Client: The target is a CopY family transcriptional regulator from unclassified Chloroflexota.

Target sequence: MPDQGGTPPGPHEPAIEDVLGPLGAAVMREVWARGEASVSTVVEALNDERPRPLAYTTVMTIMARLFERGFLERERRGRQHVYRAAGDEASLIETMGGQAVDRLLARYGATALRRFAHRLADADPDLRDQILELASRRTR

Starting minibinder: SGDADAVDAAWFLRTDSIMSTFERETERFERVLGAALDRLLELRRKGPRMTPAERAEAEALIDFIADELARFNNIARRLVEAMRELRREFAAAR

Here is the predicted structure of the unmutated complex.
């Protein structure tokens, strides 16, 4: 049985970097390591020993987007937000689609098309065949 | 390095932009085609009782639905390809 800890990830093995990219993953890892963190805390952690620091507003934007996408939760404390991860890495990958973002996009597209095709086939299978034939000619 | 960090931030924002576009297009697809299909099936239930105007509307709806299916499938494919290319760019930069 393959061991994820010692095996480099292949294109079909999920990692948070595949979903969020290197900087989004770095933010998540700082929040996981600390349990909770403000934007300032994450900025300081990411900028430790960097030759050129990341702007505060860049990190703030990333953390706000991670909150909007469900990877982070937040709580207001005074004038700032304190962020927590919505789950551990394995849990979030599984919950949020778990695969590379390109696979997630393909699943969303296939799901929407399948829902529409089922509605059409339930009502009129000959009409479904006509419409799908016409659409296939136009997809190129 | 500041240049490398700017590239990583841009990667995050480009990825987020692609995901947002796909979510918006999927929501539009489901809303627009659902309404068109509802109307088409309403007309088809009339069968021989459709007026000439209603028959023309049904034909137009069939054409519209076929066009929108093709459009959505093409958009979905292009966004997946854009994401794959973006991932290749960042892998190569390492």
């Amino acid at each position: 049985m393959p061991d994820q800890g010692g095996t480099p990830p292949g294109p079909h093995e999920p990692a948070i970097e595949d979903v969020l990219g290197p900087l989004g993953a770095a933010v998540m890892r700082e929040v996981w390591a600390r349990g909770e963190a403000s934007v300032s805390t994450v900025v300081e952690a990411l900028n430790d020993e960097r030759p050129r620091p990341l702007a505060y507003t860049t990190v703030m934007t990333i953390m706000a987007r991670l909150f909007e996408r469900g990877f982070l939760e937040r709580e207001r404390r005074g004038r700032q937000h304190v962020y927590r991860a919505a789950g551990d890495e394995a849990s979030l990958i599984e919950t949020m689609g778990g695969q590379a973002v390109d696979r997630l996009l393909a699943r969303y597209g296939a799901t929407a098309l399948r829902r529409f095709a089922h509605r059409l086939a339930d009502a009129d299978p000959d009409l479904r065949d006509q419409i799908l034939e016409l659409a296939s000619r136009r997809t190129r | 390095s500041g240049d490398a960090d700017a590239v990583d931030a841009a990667w995050f924002l480009r990825t987020d932009s692609i995901m947002s576009t796909f979510e918006r297009e999927t929501e539009r697809f489901e809303r627009v085609l659902g309404a068109a299909l509802d109307r088409l099936l309403e007309l088809r239930r009339k069968g021989p009782r459709m007026t000439p105007a209603e028959r023309a509307e049904a034909e137009a709806l069939i054409d519209f639905i076929a066009d929108e299916l093709a459009r959505f499938n093409n958009i979905a494919r292009r966004l997946v390809e854009a994401m794959r290319e973006l991932r290749r760019e960042f892998a190569a930069a390492r």

Consultant: Every structure and binding outcome here is predicted rather than measured.

Client: The binder's L41, in helix 1, rests against target A123. Would L41F hurt the binder's grip?

Consultant: Yes, it would weaken predicted binding, so the starting design stays. The variant has no reliable modelled pose, but a rigid aromatic ring may fit this spot less well than leucine.

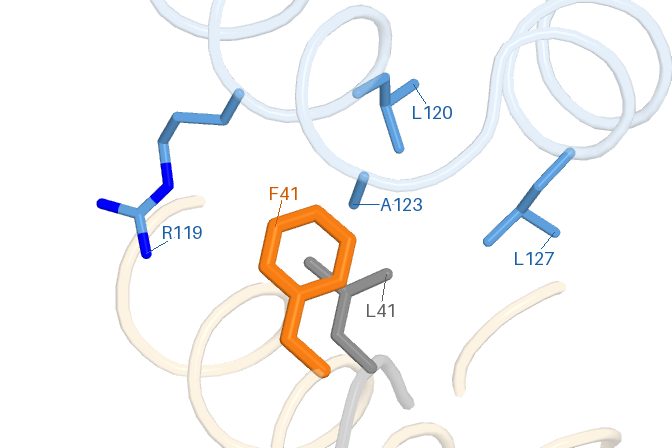
L41F near target R119, L120, A123 and L127, with the old side chain gray, the new one orange and target residues blue. Each close-up shows one of several predicted models, with close polar atoms joined by dashes; the description keeps to bonds found in a majority of the models.

Client: In helix 2, the binder's A66 sits against target L134 and A135. Is A66S a help, a hindrance, or neither?

Consultant: A hindrance, by prediction, so alanine stays. The binder's placement becomes uncertain. Serine may bring a hydroxyl into a nonpolar contact that offers it no hydrogen-bond partner.

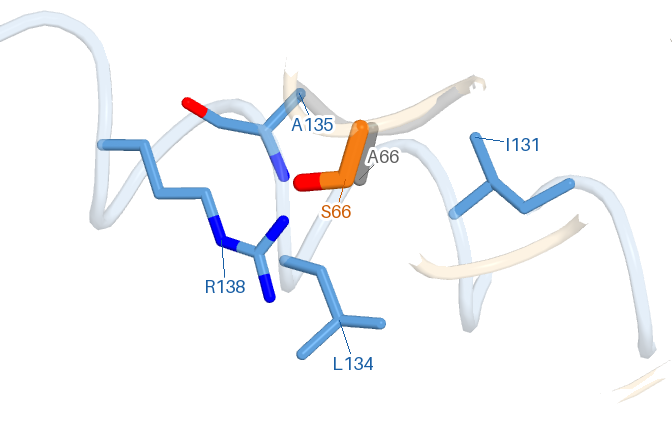
A66S, overlaid on the earlier pose, with target I131, L134, A135 and R138.

Client: Also in binder helix 2, A76 has no consistent target contact, while R87 forms a salt bridge with target D102. Tell me whether A76V/R87N affects binding.

Consultant: It seems to: predicted binding improves greatly, and both mutations are kept. V76 now meets target G109, while N87 only grazes target T7 and D102. Binder D5, T15 and M19 gain packing against target R50, V101 and L105, respectively. Valine plausibly fills space beside the glycine, though neither mutation can be credited separately.

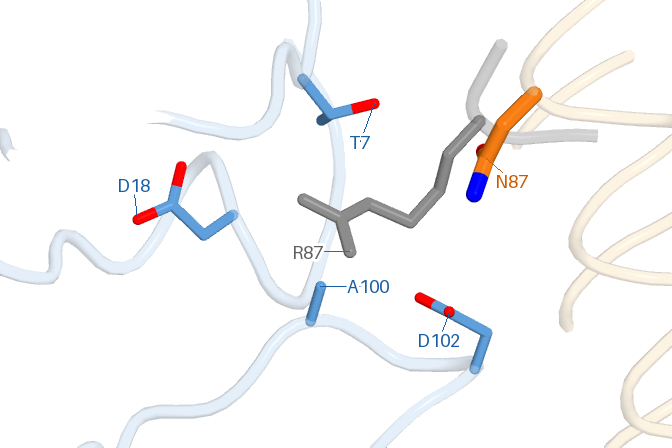
R87N with target T7, D18, A100 and D102.

Client: The binder's R78, in helix 2, makes no lasting contact. If R78D were made, would binding suffer?

Consultant: No, predicted binding would actually improve, making this the best design so far. D78 forms a salt bridge with target R140, so the likely benefit is a complementary charge where there was a like one.

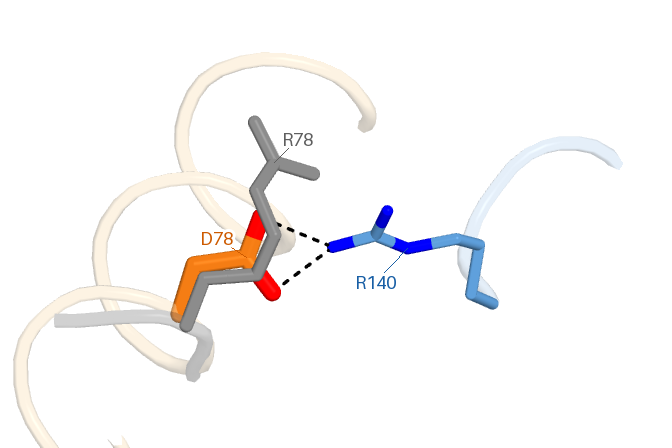
R78D with target R140.

Client: Early in helix 1, binder W11 lies against target L20 and G21. Is W11L bad news for binding?

Consultant: Yes, very bad news in the predictions, and it is dropped. L11 keeps no stable contact with the target. Although hydrophobic, leucine probably lacks the reach and broad face needed to cover this patch.

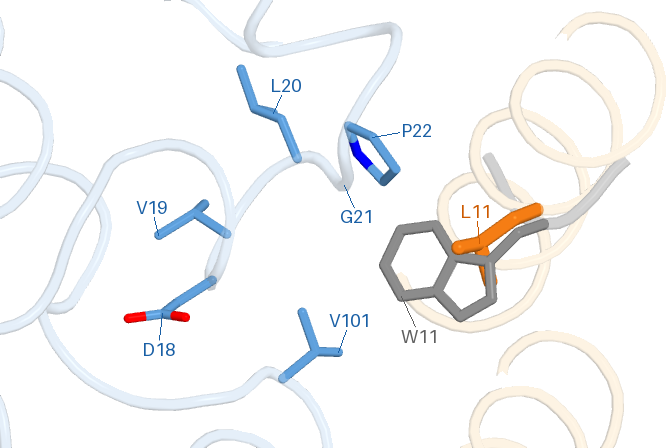
W11L with target V19, L20, G21 and P22.

Client: Binder D38, in helix 1, pairs with target R119, and binder I62, in helix 2, touches target L127 and Q130. Is D38W/I62Y a stronger binder?

Consultant: No, it is predicted to be far weaker and is set aside. No trustworthy pose emerges. Losing the salt bridge or crowding the interface with large rings could each be responsible.

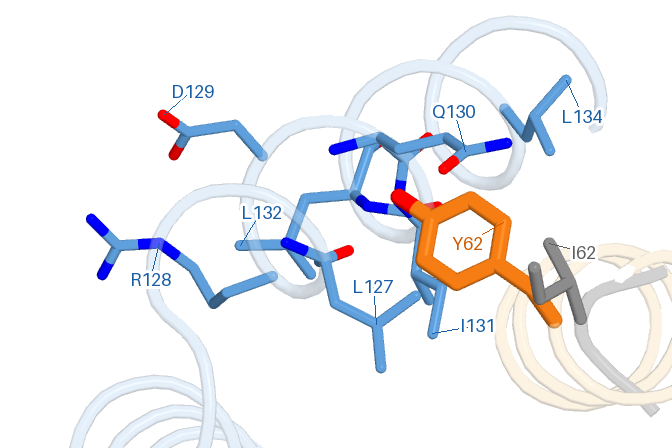
I62Y, overlaid on the earlier pose, with target L127, Q130, I131 and L134.

Client: Binder L40, in helix 1, contacts target L127, while L79, in helix 2, just brushes target L105. Would L40V/L79W hurt the binder's grip?

Consultant: Yes, modelled binding would weaken sharply, so both leucines stay. V40 still reaches target L127, and W79 still only skims L105. Binder E30 gains contact with target A112, but binder F29 loses target F116 and binder N73 loses target T139. The mutated sites explain little; the size changes may disturb packing farther away.

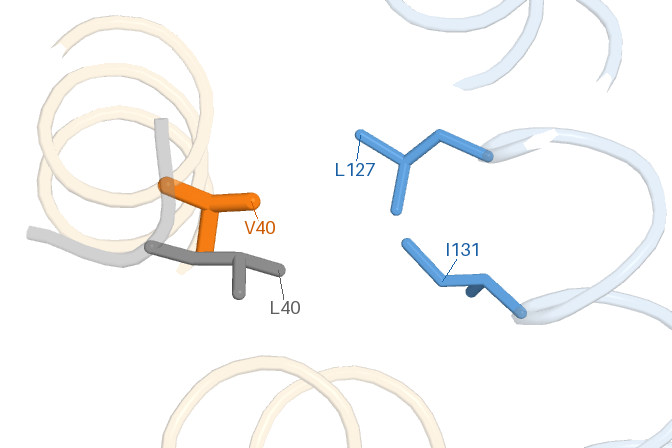
L40V with target L127 and I131.

Client: Binder L41 touches target A123, and R77, in helix 2, hydrogen-bonds to the backbone of target R140. What is your verdict on L41K/R77H: help, hindrance, or neither?

Consultant: A large predicted hindrance, and neither is kept. K41 finds a salt bridge with target D122, but H77 has no dependable contact. Binder L69 gains target L113, while binder T15 loses target V101. The new charge pair apparently cannot repay the lost packing and hydrogen bond.

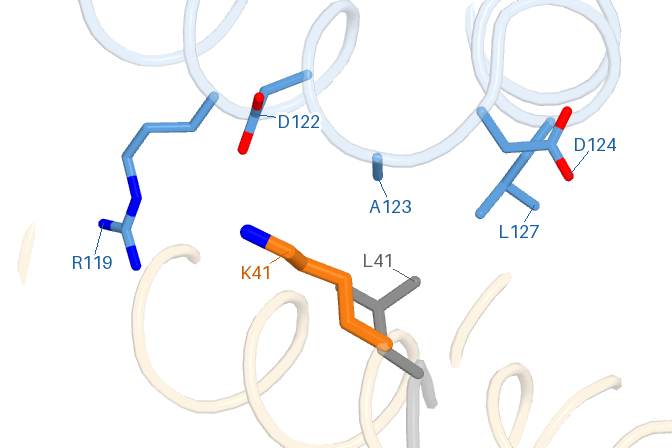
L41K with target R119, D122, A123 and D124.

Client: In binder helix 1, E23 has no regular target partner, while F29 nestles against target A112, L113 and F116. Tell me whether E23L/F29D affects binding.

Consultant: It seems to: computed binding weakens greatly, so the pair is discarded. Neither new residue holds a contact. Binder M19 and E30 gain some packing, but T15, F22 and F72 lose some. A charged aspartate facing a hydrophobic patch is the likelier cause, though this round doesn't isolate it.

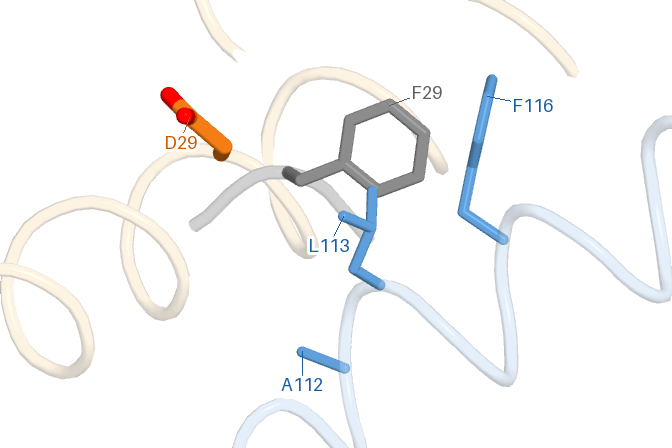
F29D with target A112, L113 and F116.

Client: Binder W11 covers target L20 and G21. In helix 2, binder N74 touches target T139 and R140, hydrogen-bonding to the latter's backbone. If W11Y/N74D were made, would binding suffer?

Consultant: Yes, it is expected to suffer, and the best design so far stands. D74 keeps those contacts and adds a salt bridge with target R140, but Y11 reaches only target G21. As with W11L, reduced coverage may be the cost.

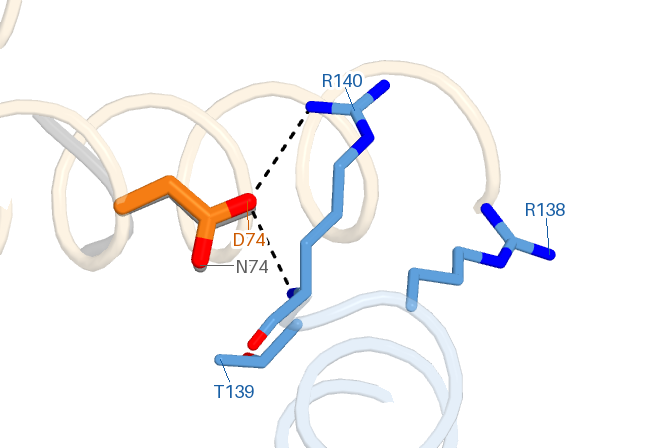
N74D with target R138, T139 and R140.

Client: Binder F22, in helix 1, sits among target L105, Y108 and G109. Is F22Y bad news?

Consultant: Yes, it's bad news for predicted binding, so phenylalanine stays. Y22 retains the packing and adds hydrogen bonds to the backbone of target Y108 and G109, so the contacts don't explain the result. Perhaps stripping water from the hydroxyl costs more than those bonds return.

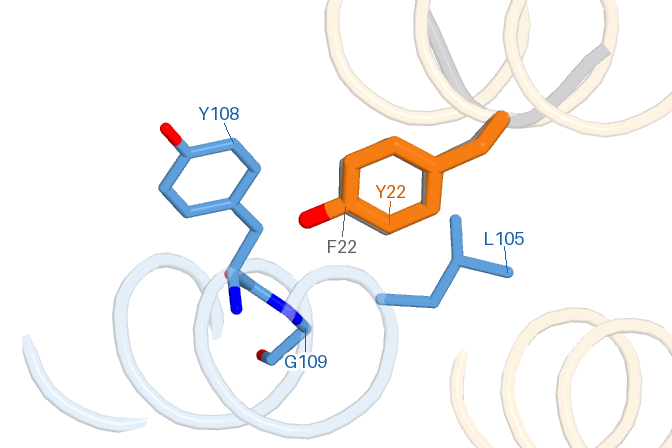
F22Y with target L105, Y108 and G109.

Client: Binder F29 meets target A112, L113 and F116, and binder I62 meets target L127 and Q130. Is F29N/I62N a stronger binder?

Consultant: No, it is a much weaker one in the predictions and is not kept. Its pose is too uncertain to read contacts from. Polar amides probably remove hydrophobic packing from both helices at once.

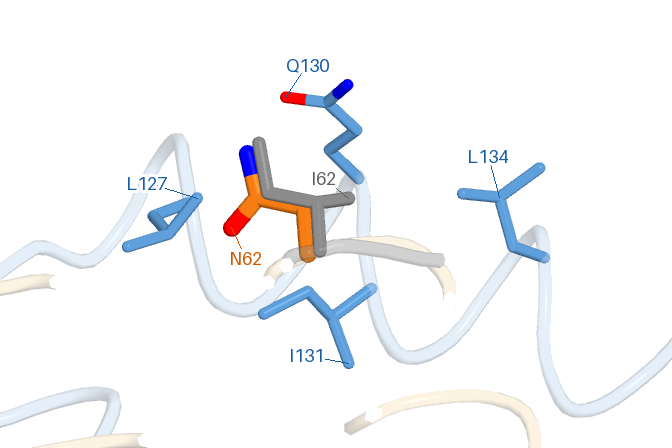
I62N, overlaid on the earlier pose, with target L127, Q130, I131 and L134.

Client: Binder F12, in helix 1, touches the target's G24, I62, R65 and L66, while binder N74 holds target T139 and R140. Would F12W/N74E hurt the grip?

Consultant: Yes, predicted binding would fall steeply, so both are dropped. W12 keeps those partners except G24, and E74 disengages. Binder D8, D16 and M19 gain contacts, but D5 loses target L54, and W11 loses target L20 and G21. The larger ring may displace its neighbor, though the loss at binder position 74 could matter too.

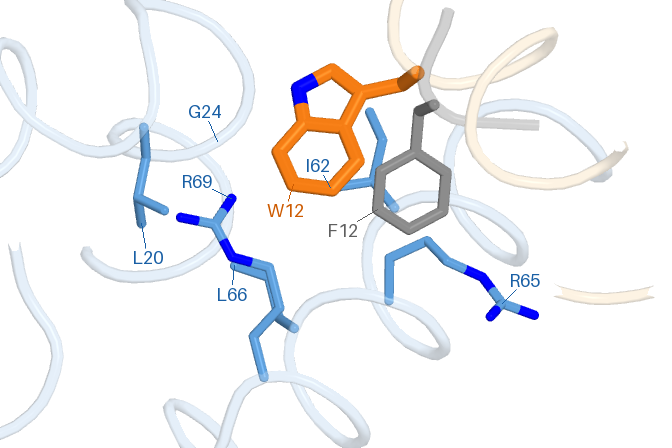
F12W with target L20, G24, I62, R65 and L66.

Client: Back to binder L41, against target A123. Is L41R a help, a hindrance, or neither?

Consultant: A major hindrance, as modelled, with no dependable pose, so leucine remains. Taken with phenylalanine and the lysine-containing pair, this suggests the site prefers a moderately sized aliphatic side chain.

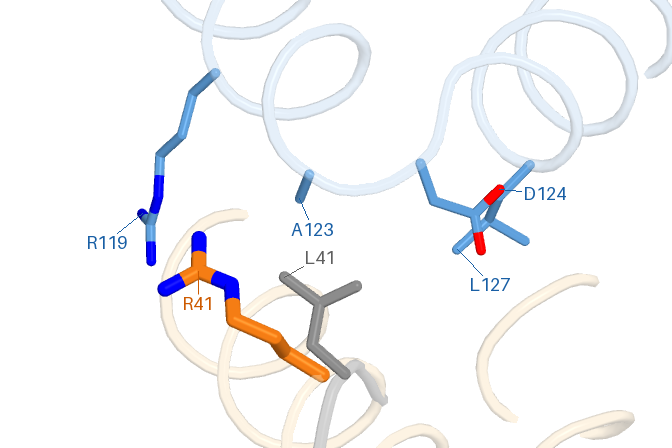
L41R, overlaid on the earlier pose, with target R119, A123, D124 and L127.

Client: Binder L33, in helix 1, leans on target F116. Tell me whether L33A affects binding.

Consultant: It seems to: predicted binding improves, and the mutation is carried forward. A33 still touches target F116. Binder D16 gains a salt bridge and S20 a hydrogen bond, both with target R69, while binder F29 loses target A112 and L113. The smaller side chain may let the helix settle differently.

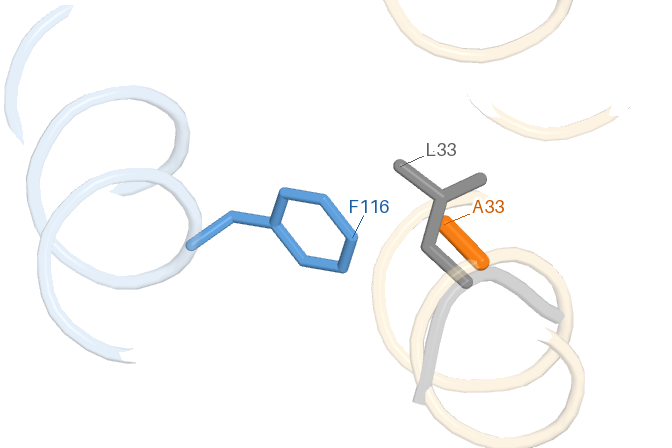
L33A with target F116.

Client: Binder N74 engages target T139 and R140, and binder L79 lightly touches target L105. If N74H/L79R were made, would binding suffer?

Consultant: Yes, predicted binding would suffer badly, so neither is adopted. H74 contacts target T139 and bonds to its backbone but loses R140, while R79 remains marginal at target L105. Binder R77 and D78 also lose their bonds to target R140, and binder S20 its bond to target R65. Disruption around R140 is a plausible cause, though either mutation could contribute.

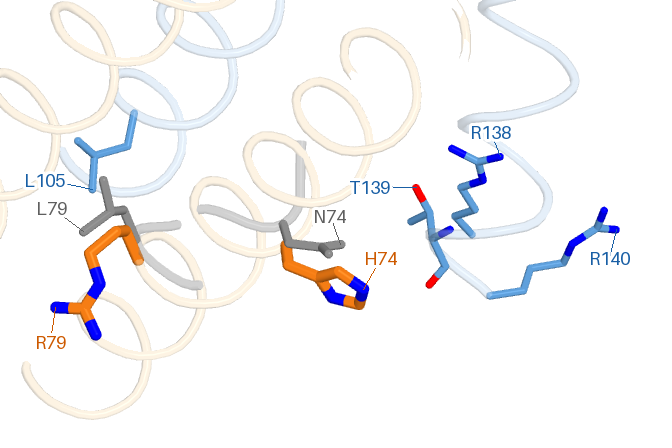
N74H/L79R with target L105, R138, T139 and R140.

Client: In binder helix 2, N73 touches target T139, and M83 lies against target V101, D102 and L105. Is N73S/M83Q a stronger binder?

Consultant: Yes, it is predicted to be stronger, and both are kept. S73 only grazes target L113 and T139, Q83 retains target V101 and D102, and binder A70 loses target A135. These thinner contacts don't explain the gain, although glutamine may suit the partly polar surroundings.

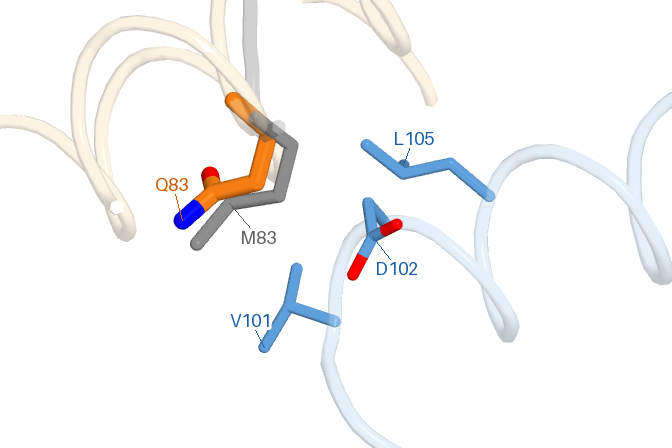
M83Q with target V101, D102 and L105.

Client: Which design ranks best overall?

Consultant: The one carrying L33A/N73S/A76V/R78D/M83Q/R87N. Its predicted binding is far better than the start's, and its interface is modelled with confidence.

Final sequence: SGDADAVDAAWFLRTDSIMSTFERETERFERVAGAALDRLLELRRKGPRMTPAERAEAEALIDFIADELARFSNIVRDLVEAQRELNREFAAAR

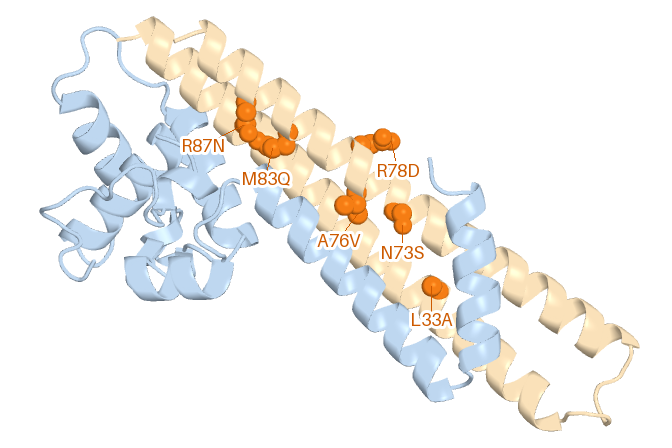
The final complex, with the target pale blue, the binder pale orange and side chains that differ from the start as orange spheres.

Client: What does this target want from a binder?

Consultant: The predictions favor a long hydrophobic face across two helices. On binder helix 1, that means tryptophan at 11 over target L20 and G21, phenylalanines at 12, 22 and 29 against target L66, Y108 and F116, respectively, and leucines at 40 and 41 by target L127 and A123. Helix 2 supplies isoleucine at 62 by target L127 and valine at 76 by target G109. Small alanines suit binder positions 33 and 66.

They also favor polar partners around that face, notably binder N74, R77 and D78 at target R140. Acidic binder residues at 16, 30, 38, 63 and 67 meet other target arginines, and S73, Q83 and N87 are accommodated. Several of these preferences rest only on paired mutations or modelled contacts, so they are less certain.

The predictions disfavor shrinking binder W11, adding hydroxyls at 22 or 66, putting charge or a ring at 41, and making 29 and 62 polar together. A new salt bridge or hydrogen bond is no guarantee of better predicted binding, especially when hydrophobic packing is lost along with it.